# Shaping a nanobody interface against a Shewanella helix-turn-helix protein

The target was an HTH cro/C1-type domain-containing protein from Shewanella, and the sequence used may represent one domain of it. The site of interest combined several helical stretches with neighboring loops.

Target sequence: MSNDVLKNIESLESQLLDSLKQLNEVKSELNRSLYKAKYQSLYEISNTAELGKLLSEFRAKERIEVSDIALHSDASRGTITRVLDDPKGTSIATVISVVEALGGKLCIVK

Starting nanobody (VHH) sequence: DVQLQASGGGSVQAGGSLRLSCVASQNIDEFNWVGWYRQVPGSQRERVALIWKKKITYAGSVEGRFTISRDNAKNSIYLQMNNLKPEDSAVYYCRALDGYSYWGQGTQVTVSS

Predicted structure:
Amino acid sequence: MSNDVLKNIESLESQLLDSLKQLNEVKSELNRSLYKAKYQSLYEISNTAELGKLLSEFRAKERIEVSDIALHSDASRGTITRVLDDPKGTSIATVISVVEALGGKLCIVK
Amino acid sequence: DVQLQASGGGSVQAGGSLRLSCVASQNIDEFNWVGWYRQVPGSQRERVALIWKKKITYAGSVEGRFTISRDNAKNSIYLQMNNLKPEDSAVYYCRALDGYSYWGQGTQVTVSS
């Protein structure tokens, strides 16, 4: 009887320790996500020229070469230069690729 | 917070080789561009090599001599540097980009002629 009770207690203790470990891992992941959201900048874009200006500023700040963006986007350097000026008339797929190459993400907020 | 730990620098004679390593504190698949920059005192950091999925880009001055690679299982990014030249002497920094730019501490590479 006492031997079986001890084994049951040890099993429960092990389960509790595993659950606490999992909880701490989840709390740590949540804190990292909240930290990223708190310190990531959101930019409201009203037109394509504003997007072009913002992307140019990102490129200068992040020191990503036009040729690197072109490689990522499977587009010409001339196309990338036009996007960084004003993406008006450029396919949305290319614009998204440029945003991604500069470390950004396009978001829709409802 | 993301941490990047760079290592593998050192002193080597011209023509030699070094391999830099960078270990990330989280899965490197969560980043877009990852790779290496270098800085000589008094200058801005310059791109050396970047990798995103299967796309790889190099600075012209290192192409054919340096090879970037990654090991997702070890959360690691590598820079194999062959045929080193004195002008490759710099502090090498690893970088990861995911909405923010994260930098490792530098590792010094010194190439003597």

On the target, the helical part of the site comprised Lys38, Tyr39, Glu62, Asp68, Leu71, His72, Glu100, Ala101 and Leu102. Loops supplied Gln40, Arg63, Ile64, Asp74, Gly103 and Gly104. Residues are numbered sequentially along each chain, not by an antibody scheme.

All structures were computed rather than measured, so every effect on binding should be read as a prediction. Each candidate made one or two replacements in the incumbent, the best binder up to that point, and was compared with it.

## Across the three CDR loops

The starting nanobody, the first incumbent, could not be placed reliably on the target. The first candidate carried Gly99→Leu in CDR3, and predicted binding was essentially unchanged. Leucine added a hydrophobic side chain where there had been none, but neither version settled into a credible pose, so there were no contacts to compare. The starting design was retained.

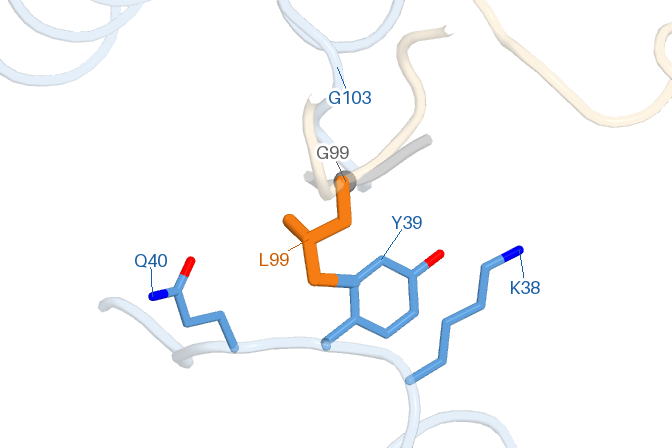
Gly99→Leu, with the old residue in gray, the new side chain in orange, and target residues Lys38, Tyr39, Gln40 and Gly103 in blue. In every panel, a dashed line is a polar contact in that particular model; the text counts only contacts that most of the models share.

Trp33→Ala + Tyr100→Glu, in CDR1 and CDR3, gave a predicted loss. Removing two aromatic side chains may have taken away useful packing surface. With the binder's position uncertain before and after, however, contacts could not confirm this, and neither replacement could be singled out.

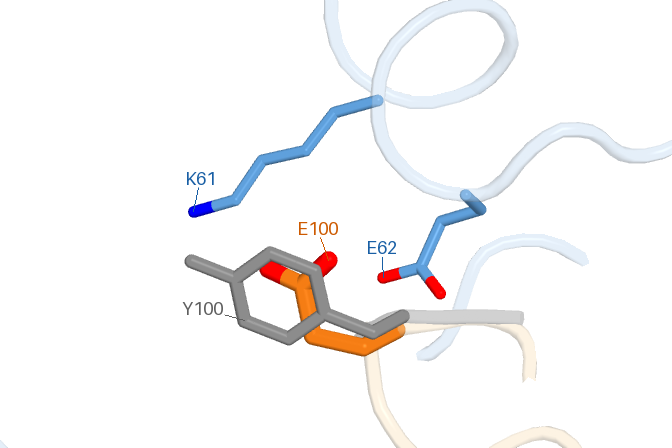
Tyr100→Glu near target Lys61 and Glu62, with the old binder laid onto the new pose.

A predicted loss also followed Leu97→Asp in CDR3. Aspartate is charged and much more costly to bury than leucine, which offered a possible reason, but again no dependable complex was available to check it against.

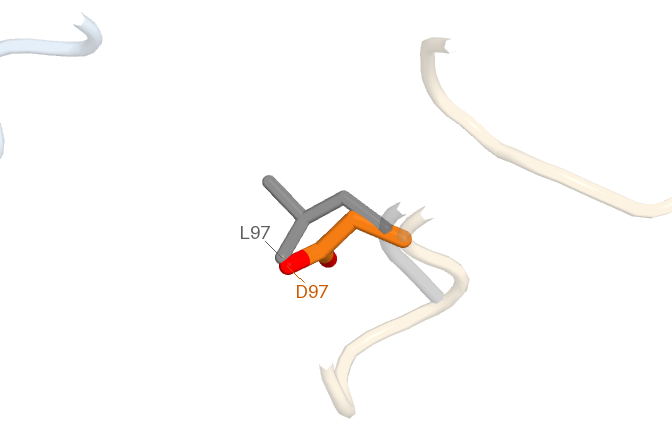
Leu97→Asp, with the old binder superimposed on the new pose and no target residue near enough to draw.

In CDR2, Thr57→Ile produced a predicted loss. The replacement kept a branched side chain while giving up the hydroxyl for extra hydrocarbon. The binding geometry remained unresolved, leaving the result unexplained.

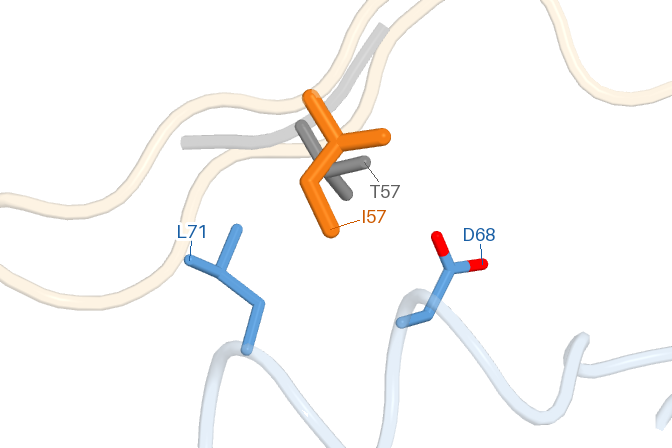
Thr57→Ile beside target Asp68 and Leu71.

The next candidate, Ile56→Leu + Gly99→Asn, brought neither a predicted gain nor a loss. Unlike the incumbent, it did yield contacts that could be described. In CDR2, Leu56 grazed target Leu71, while in CDR3, Asn99 lay against target Lys38 and hydrogen-bonded to its backbone. Plausible contacts alone did not amount to an advantage, and the starting design remained the incumbent.

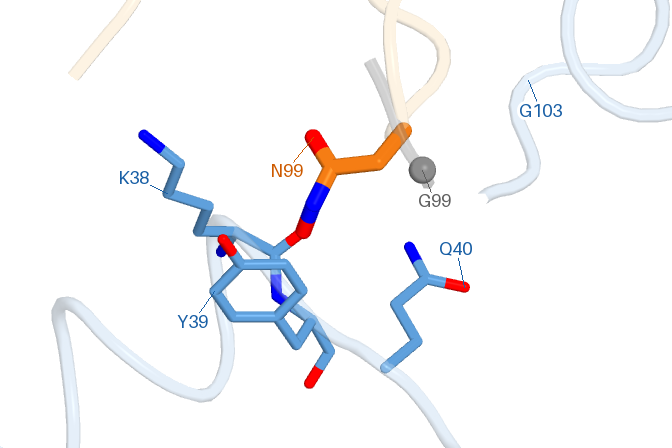
Gly99→Asn with target Lys38, Tyr39, Gln40 and Gly103.

## CDR2 at target His72, CDR3 at target Lys38 to Gln40

Trp52→Leu + Asp98→Arg delivered a predicted gain and became the incumbent. In place of an uncertain pose, the model now showed Leu52 of CDR2 resting against target His72 and Arg98 of CDR3 lying along target Lys38 and Tyr39. Arginine's long side chain can pack against an aromatic ring or the hydrocarbon stem of a lysine, surfaces that a short aspartate might not reach. Leucine may also have been easier to accommodate than tryptophan. Because the replacements arrived together, the credit could not be divided.

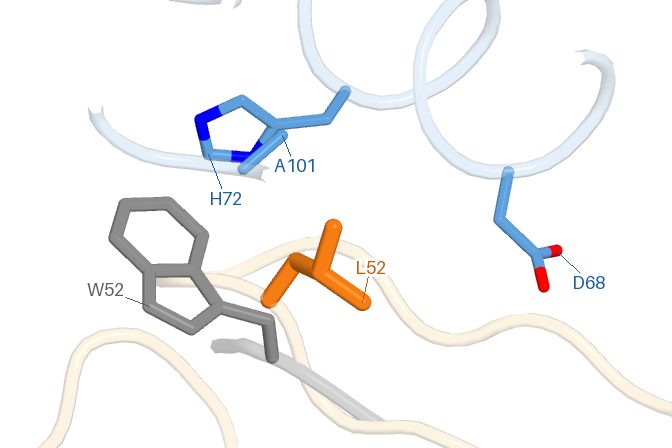
Trp52→Leu among target Asp68, His72 and Ala101.

Against this new incumbent, Arg98→Ser + Gly99→Ser resulted in a predicted loss. Ser98 gave up the packing on target Lys38 and Tyr39 and only brushed target Gly103. Gly99 had formed a backbone-to-backbone hydrogen bond with that same Gly103, whereas Ser99 leaned on target Gln40.

The effects spread further. Binder Ser101 lost a backbone hydrogen bond to target Glu62, binder Lys55 took over from Lys53 against target His72, and binder Leu52 picked up target Ala101. The new packing apparently did not compensate for what CDR3 had surrendered.

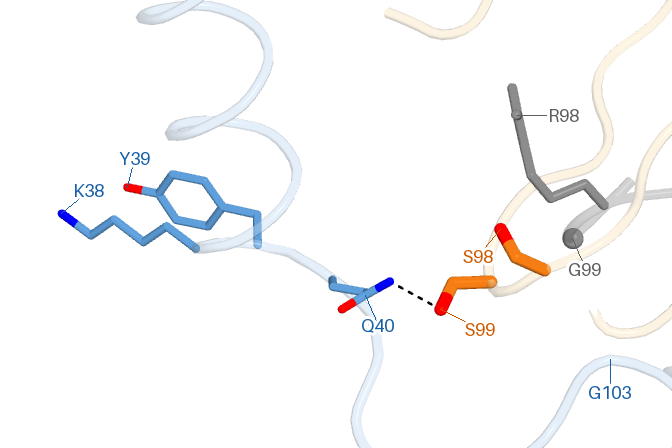
Arg98→Ser + Gly99→Ser with target Lys38, Tyr39, Gln40 and Gly103.

Ser101→Thr, in CDR3, registered a predicted loss. Serine had hydrogen-bonded to target Glu62 through both backbone and side chain. Threonine preserved the side-chain bond but not the backbone one, and binder Leu50 no longer packed against target Asp68. The added methyl group may have shifted the loop, suggesting that a hydroxyl alone was not enough here.

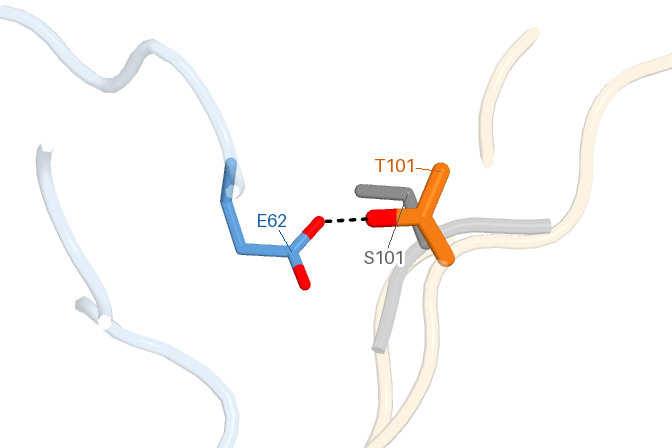
Ser101→Thr next to target Glu62.

With Leu52→Phe + Tyr100→Pro came a predicted gain, and both replacements were carried forward. Where Leu52 had touched only target His72, Phe52 also reached target Glu100 and Ala101, although binder Lys53 lost its contact with His72. Pro100 sat against target Gln40, just as the tyrosine had. A flat aromatic ring could have covered the helical surface more fully, and proline could have stiffened CDR3 in a useful shape, but neither replacement was tested alone.

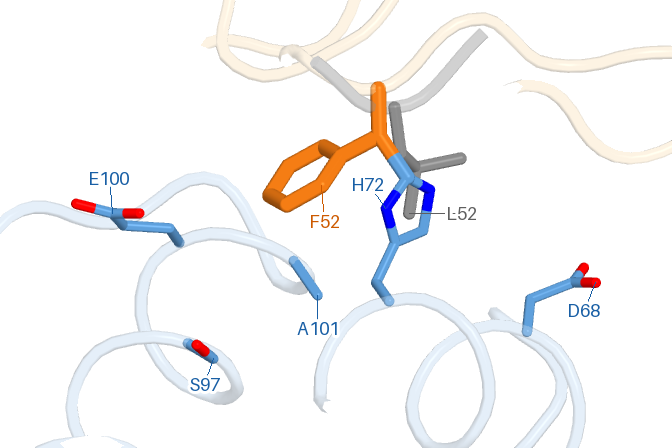
Leu52→Phe with target Asp68, His72, Ser97, Glu100 and Ala101.

## The region around target Glu62 and Gly103

Leu97→Val + Gly99→Arg caused a large predicted loss. Leu97 had nestled against target Glu62, Leu102 and Gly103, but the shorter valine scarcely reached the latter two. Arg99 maintained the backbone hydrogen bond with target Gly103. Its neighbor Arg98, however, lost both its packing on target Lys38 and Tyr39 and the hydrogen bond to the Lys38 backbone that it made in the incumbent. Changing the residues on either side seemed to have pulled Arg98 out of place.

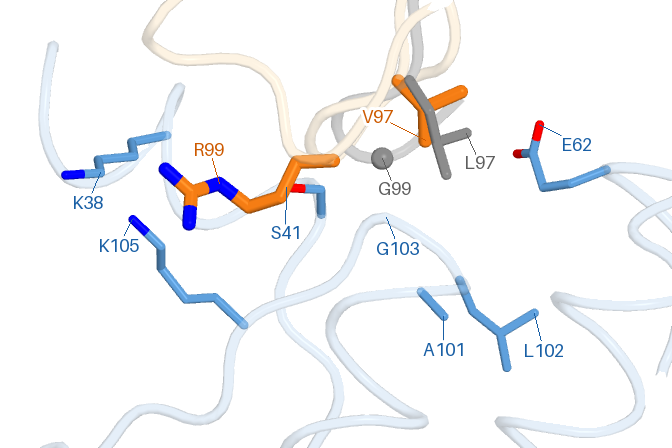
Leu97→Val + Gly99→Arg amid target residues including Lys38, Glu62, Leu102 and Gly103.

For Phe52→Trp + Arg95→Pro, the predicted loss was also large. In the incumbent, Phe52 covered target His72, Glu100 and Ala101, while Arg95 formed a salt bridge with target Glu62 and a hydrogen bond to its backbone. The candidate could no longer be positioned with confidence. Proline could not supply arginine's charge or hydrogen-bond donors, and tryptophan may have been too bulky, so either might have been responsible.

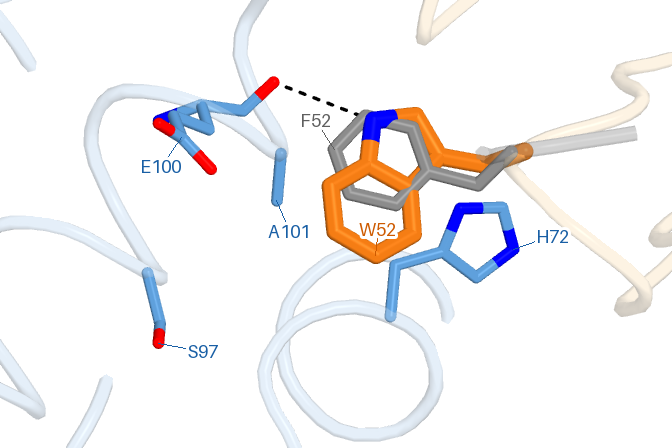
Phe52→Trp with target His72, Ser97, Glu100 and Ala101.

Gly99→Arg, tried by itself, led to a large predicted loss. The incumbent's backbone pairing between Gly99 and target Gly103 gave way to a complex with no reliable arrangement. Glycine permits close approach and unusual backbone angles, which this loop may have needed. Arginine had preserved the pairing when combined with Val97, so it did not strictly forbid that bond, but it was sufficient to cause a large loss on its own.

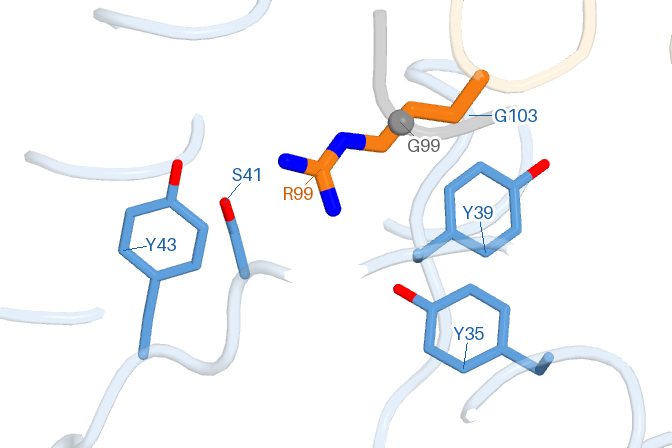
Gly99→Arg with target Tyr35, Tyr39, Ser41, Tyr43 and Gly103.

The candidate bearing Arg98→Tyr + Ser101→Asn showed a large predicted loss. Arg98 had engaged target Lys38 and Tyr39, and Ser101 had hydrogen-bonded to target Glu62. With both replaced, no trustworthy pose emerged. Disturbing two attachment points of CDR3 at once was a likely cause, though their shares were unknown.

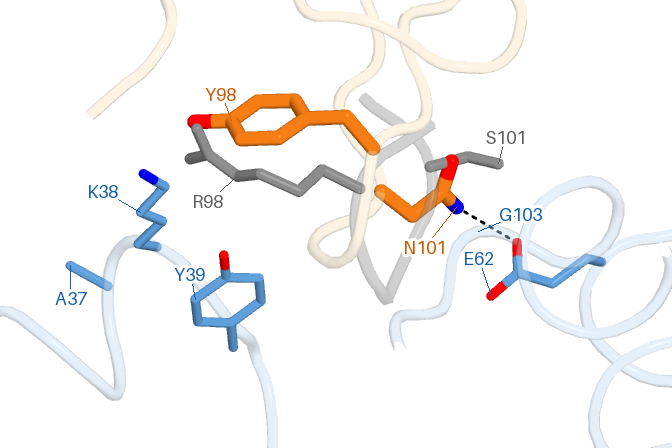
Arg98→Tyr + Ser101→Asn with target Ala37, Lys38, Tyr39, Glu62 and Gly103.

The single replacement Arg98→Glu yielded a predicted loss. Glutamate might have seemed a natural partner for target Lys38, yet it only skimmed target Gly103. Arginine had been donating a hydrogen bond to the lysine's backbone and packing against both that residue and target Tyr39. The shorter glutamate side chain, which accepts hydrogen bonds, did neither. Reach and donor chemistry therefore appeared to matter more than the charge of the nearby side chain.

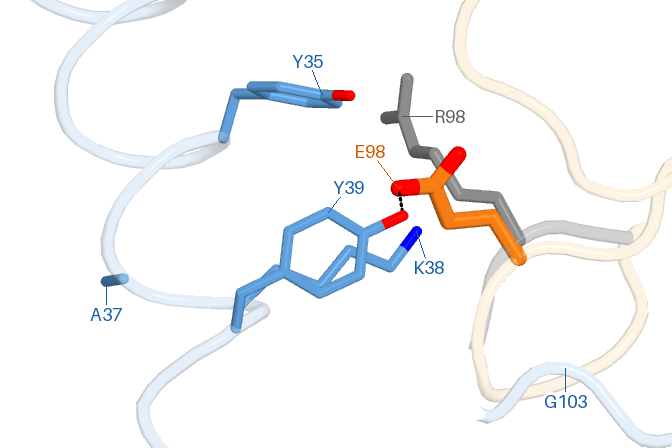
Arg98→Glu with target Tyr35, Ala37, Lys38, Tyr39 and Gly103.

Leu97→Tyr + Tyr102→Trp ended in a large predicted loss. Locally, Tyr97 kept all of leucine's partners, added target Ile64 and hydrogen-bonded to the backbone of target Leu102. Binder Phe52 also gained target Asp68, while binder position 102 made no consistent contact with either side chain. Elsewhere, though, binder Asn32 lost its hydrogen bond to the backbone of target Gly104, and Arg98 lost its bond and packing with target Lys38. The added bulk may have won new contacts by displacing more valuable ones.

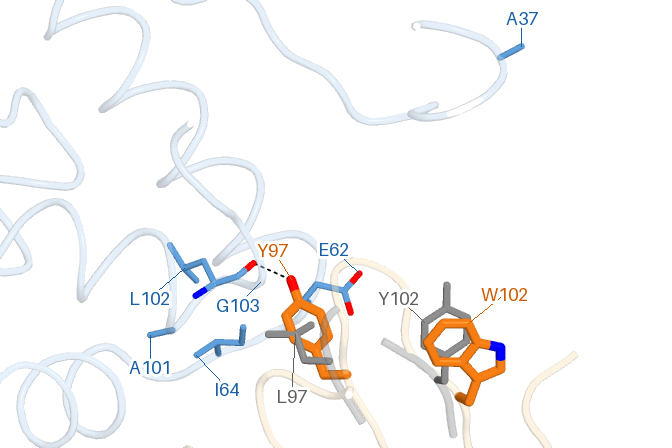
Leu97→Tyr + Tyr102→Trp with target residues including Glu62, Ile64, Leu102 and Gly103.

Pairing Gly99→Asn + Pro100→Leu gave a predicted loss. Asn99 made only glancing contact with target Gly103 in place of the backbone hydrogen bond, and Leu100 left target Gln40 for a faint touch on target Glu62. Arg98 also lost its bond to target Lys38 and its packing on target Tyr39. The glycine-proline pair plausibly shaped a turn that presented Arg98 to the target. The design that had introduced Phe52 and Pro100 was still the incumbent.

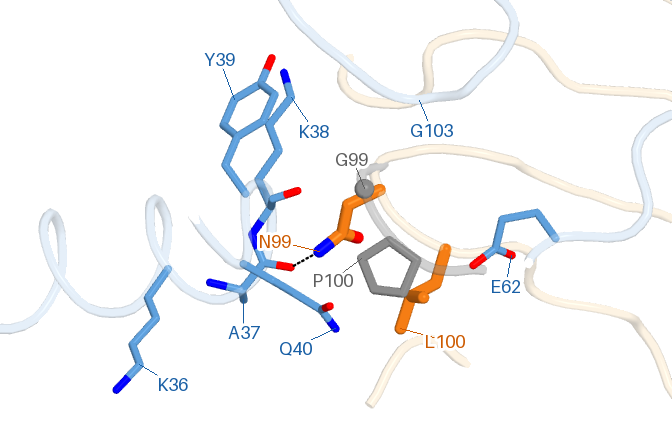
Gly99→Asn + Pro100→Leu with target residues including Lys38, Tyr39, Gln40, Glu62 and Gly103.

## CDR2 at target Leu71, and the edge of CDR1

Thr57→Pro earned a predicted gain and was adopted. Both threonine and proline packed against target Leu71, and the new contact appeared elsewhere, between binder Phe52 and target Asp68. Proline's constrained backbone may have settled CDR2 against the target helix. The earlier loss with isoleucine hinted that hydrophobicity alone was not the reason, although that replacement had been made in a binder without a defined pose.

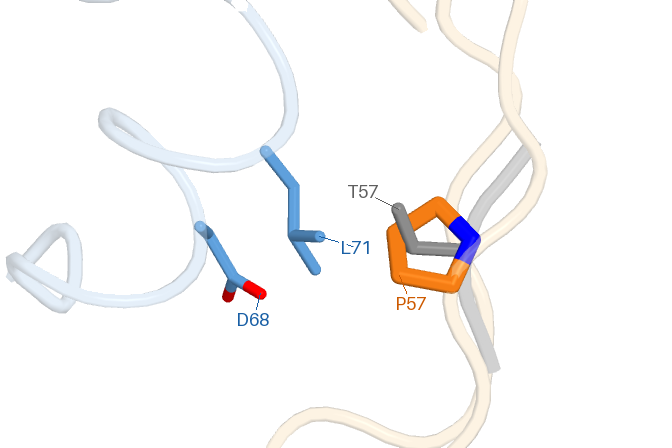
Thr57→Pro beside target Asp68 and Leu71.

Asp29→Glu, in CDR1, left predicted binding about where it was, and the incumbent stood. Neither residue made lasting contact with the target, so lengthening the side chain while keeping its charge presumably had little to act on.

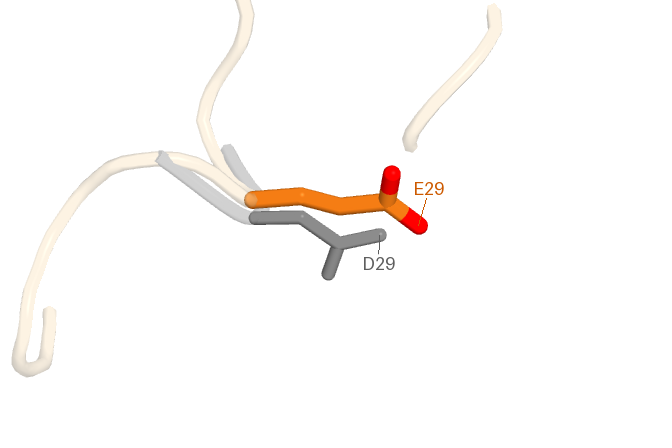
Asp29→Glu, with no target residue close enough to be drawn.

## The interface as a whole

The best design was the starting nanobody with Trp52→Phe + Thr57→Pro + Asp98→Arg + Tyr100→Pro. It represented a large predicted gain over the start, and its interface was modeled with moderate confidence.

Final nanobody sequence: DVQLQASGGGSVQAGGSLRLSCVASQNIDEFNWVGWYRQVPGSQRERVALIFKKKIPYAGSVEGRFTISRDNAKNSIYLQMNNLKPEDSAVYYCRALRGPSYWGQGTQVTVSS

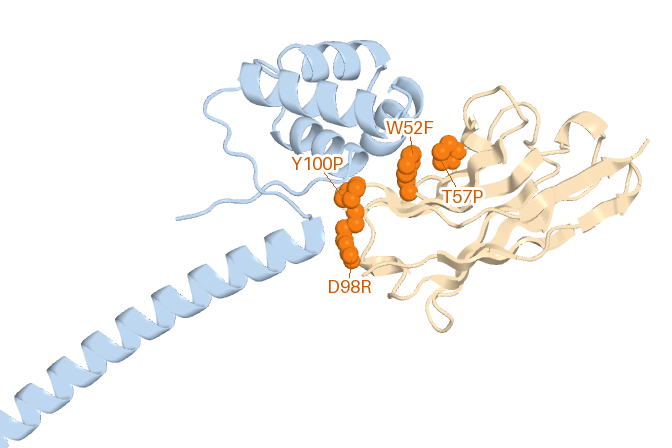
The whole final complex, with the target in pale blue, the binder in pale orange and the side chains that differ from the start as orange spheres.

The predictions favored a closely fitted CDR3 that engaged the target's backbone as well as its side chains. Target Glu62 was met by a positive charge at binder Arg95 and a small hydroxyl side chain at Ser101. A medium-sized hydrophobic residue, Leu97, lay against target Glu62, Leu102 and Gly103. A long hydrogen-bond donor, Arg98, reached target Lys38 and Tyr39. Gly99 paired with the backbone of target Gly103, and Pro100 rested on target Gln40.

In CDR2, the models favored a moderately sized aromatic ring at position 52, finally lying against target Asp68, Leu71 and His72, and proline at position 57 beside target Leu71. Binder Arg47 and Lys55 formed salt bridges with target Asp68 and Asp74, respectively. In CDR1, Asn32 bonded to the backbone of target Glu100 and Gly104, and Trp33 covered target Ile64 and Ala101. These supporting residues were never varied individually, so their importance was inferred from the structure.

Once this pose was established, the predictions argued against an acidic residue at binder position 98, arginine at 99 and even threonine at 101. Paired replacements suggested, less directly, avoiding any other departure from Gly99, a smaller or larger residue at 97, and proline at 95 together with tryptophan at 52. Above all, the predictions favored preserving the hydrogen bonds to the target's backbone over adding contacts at their expense.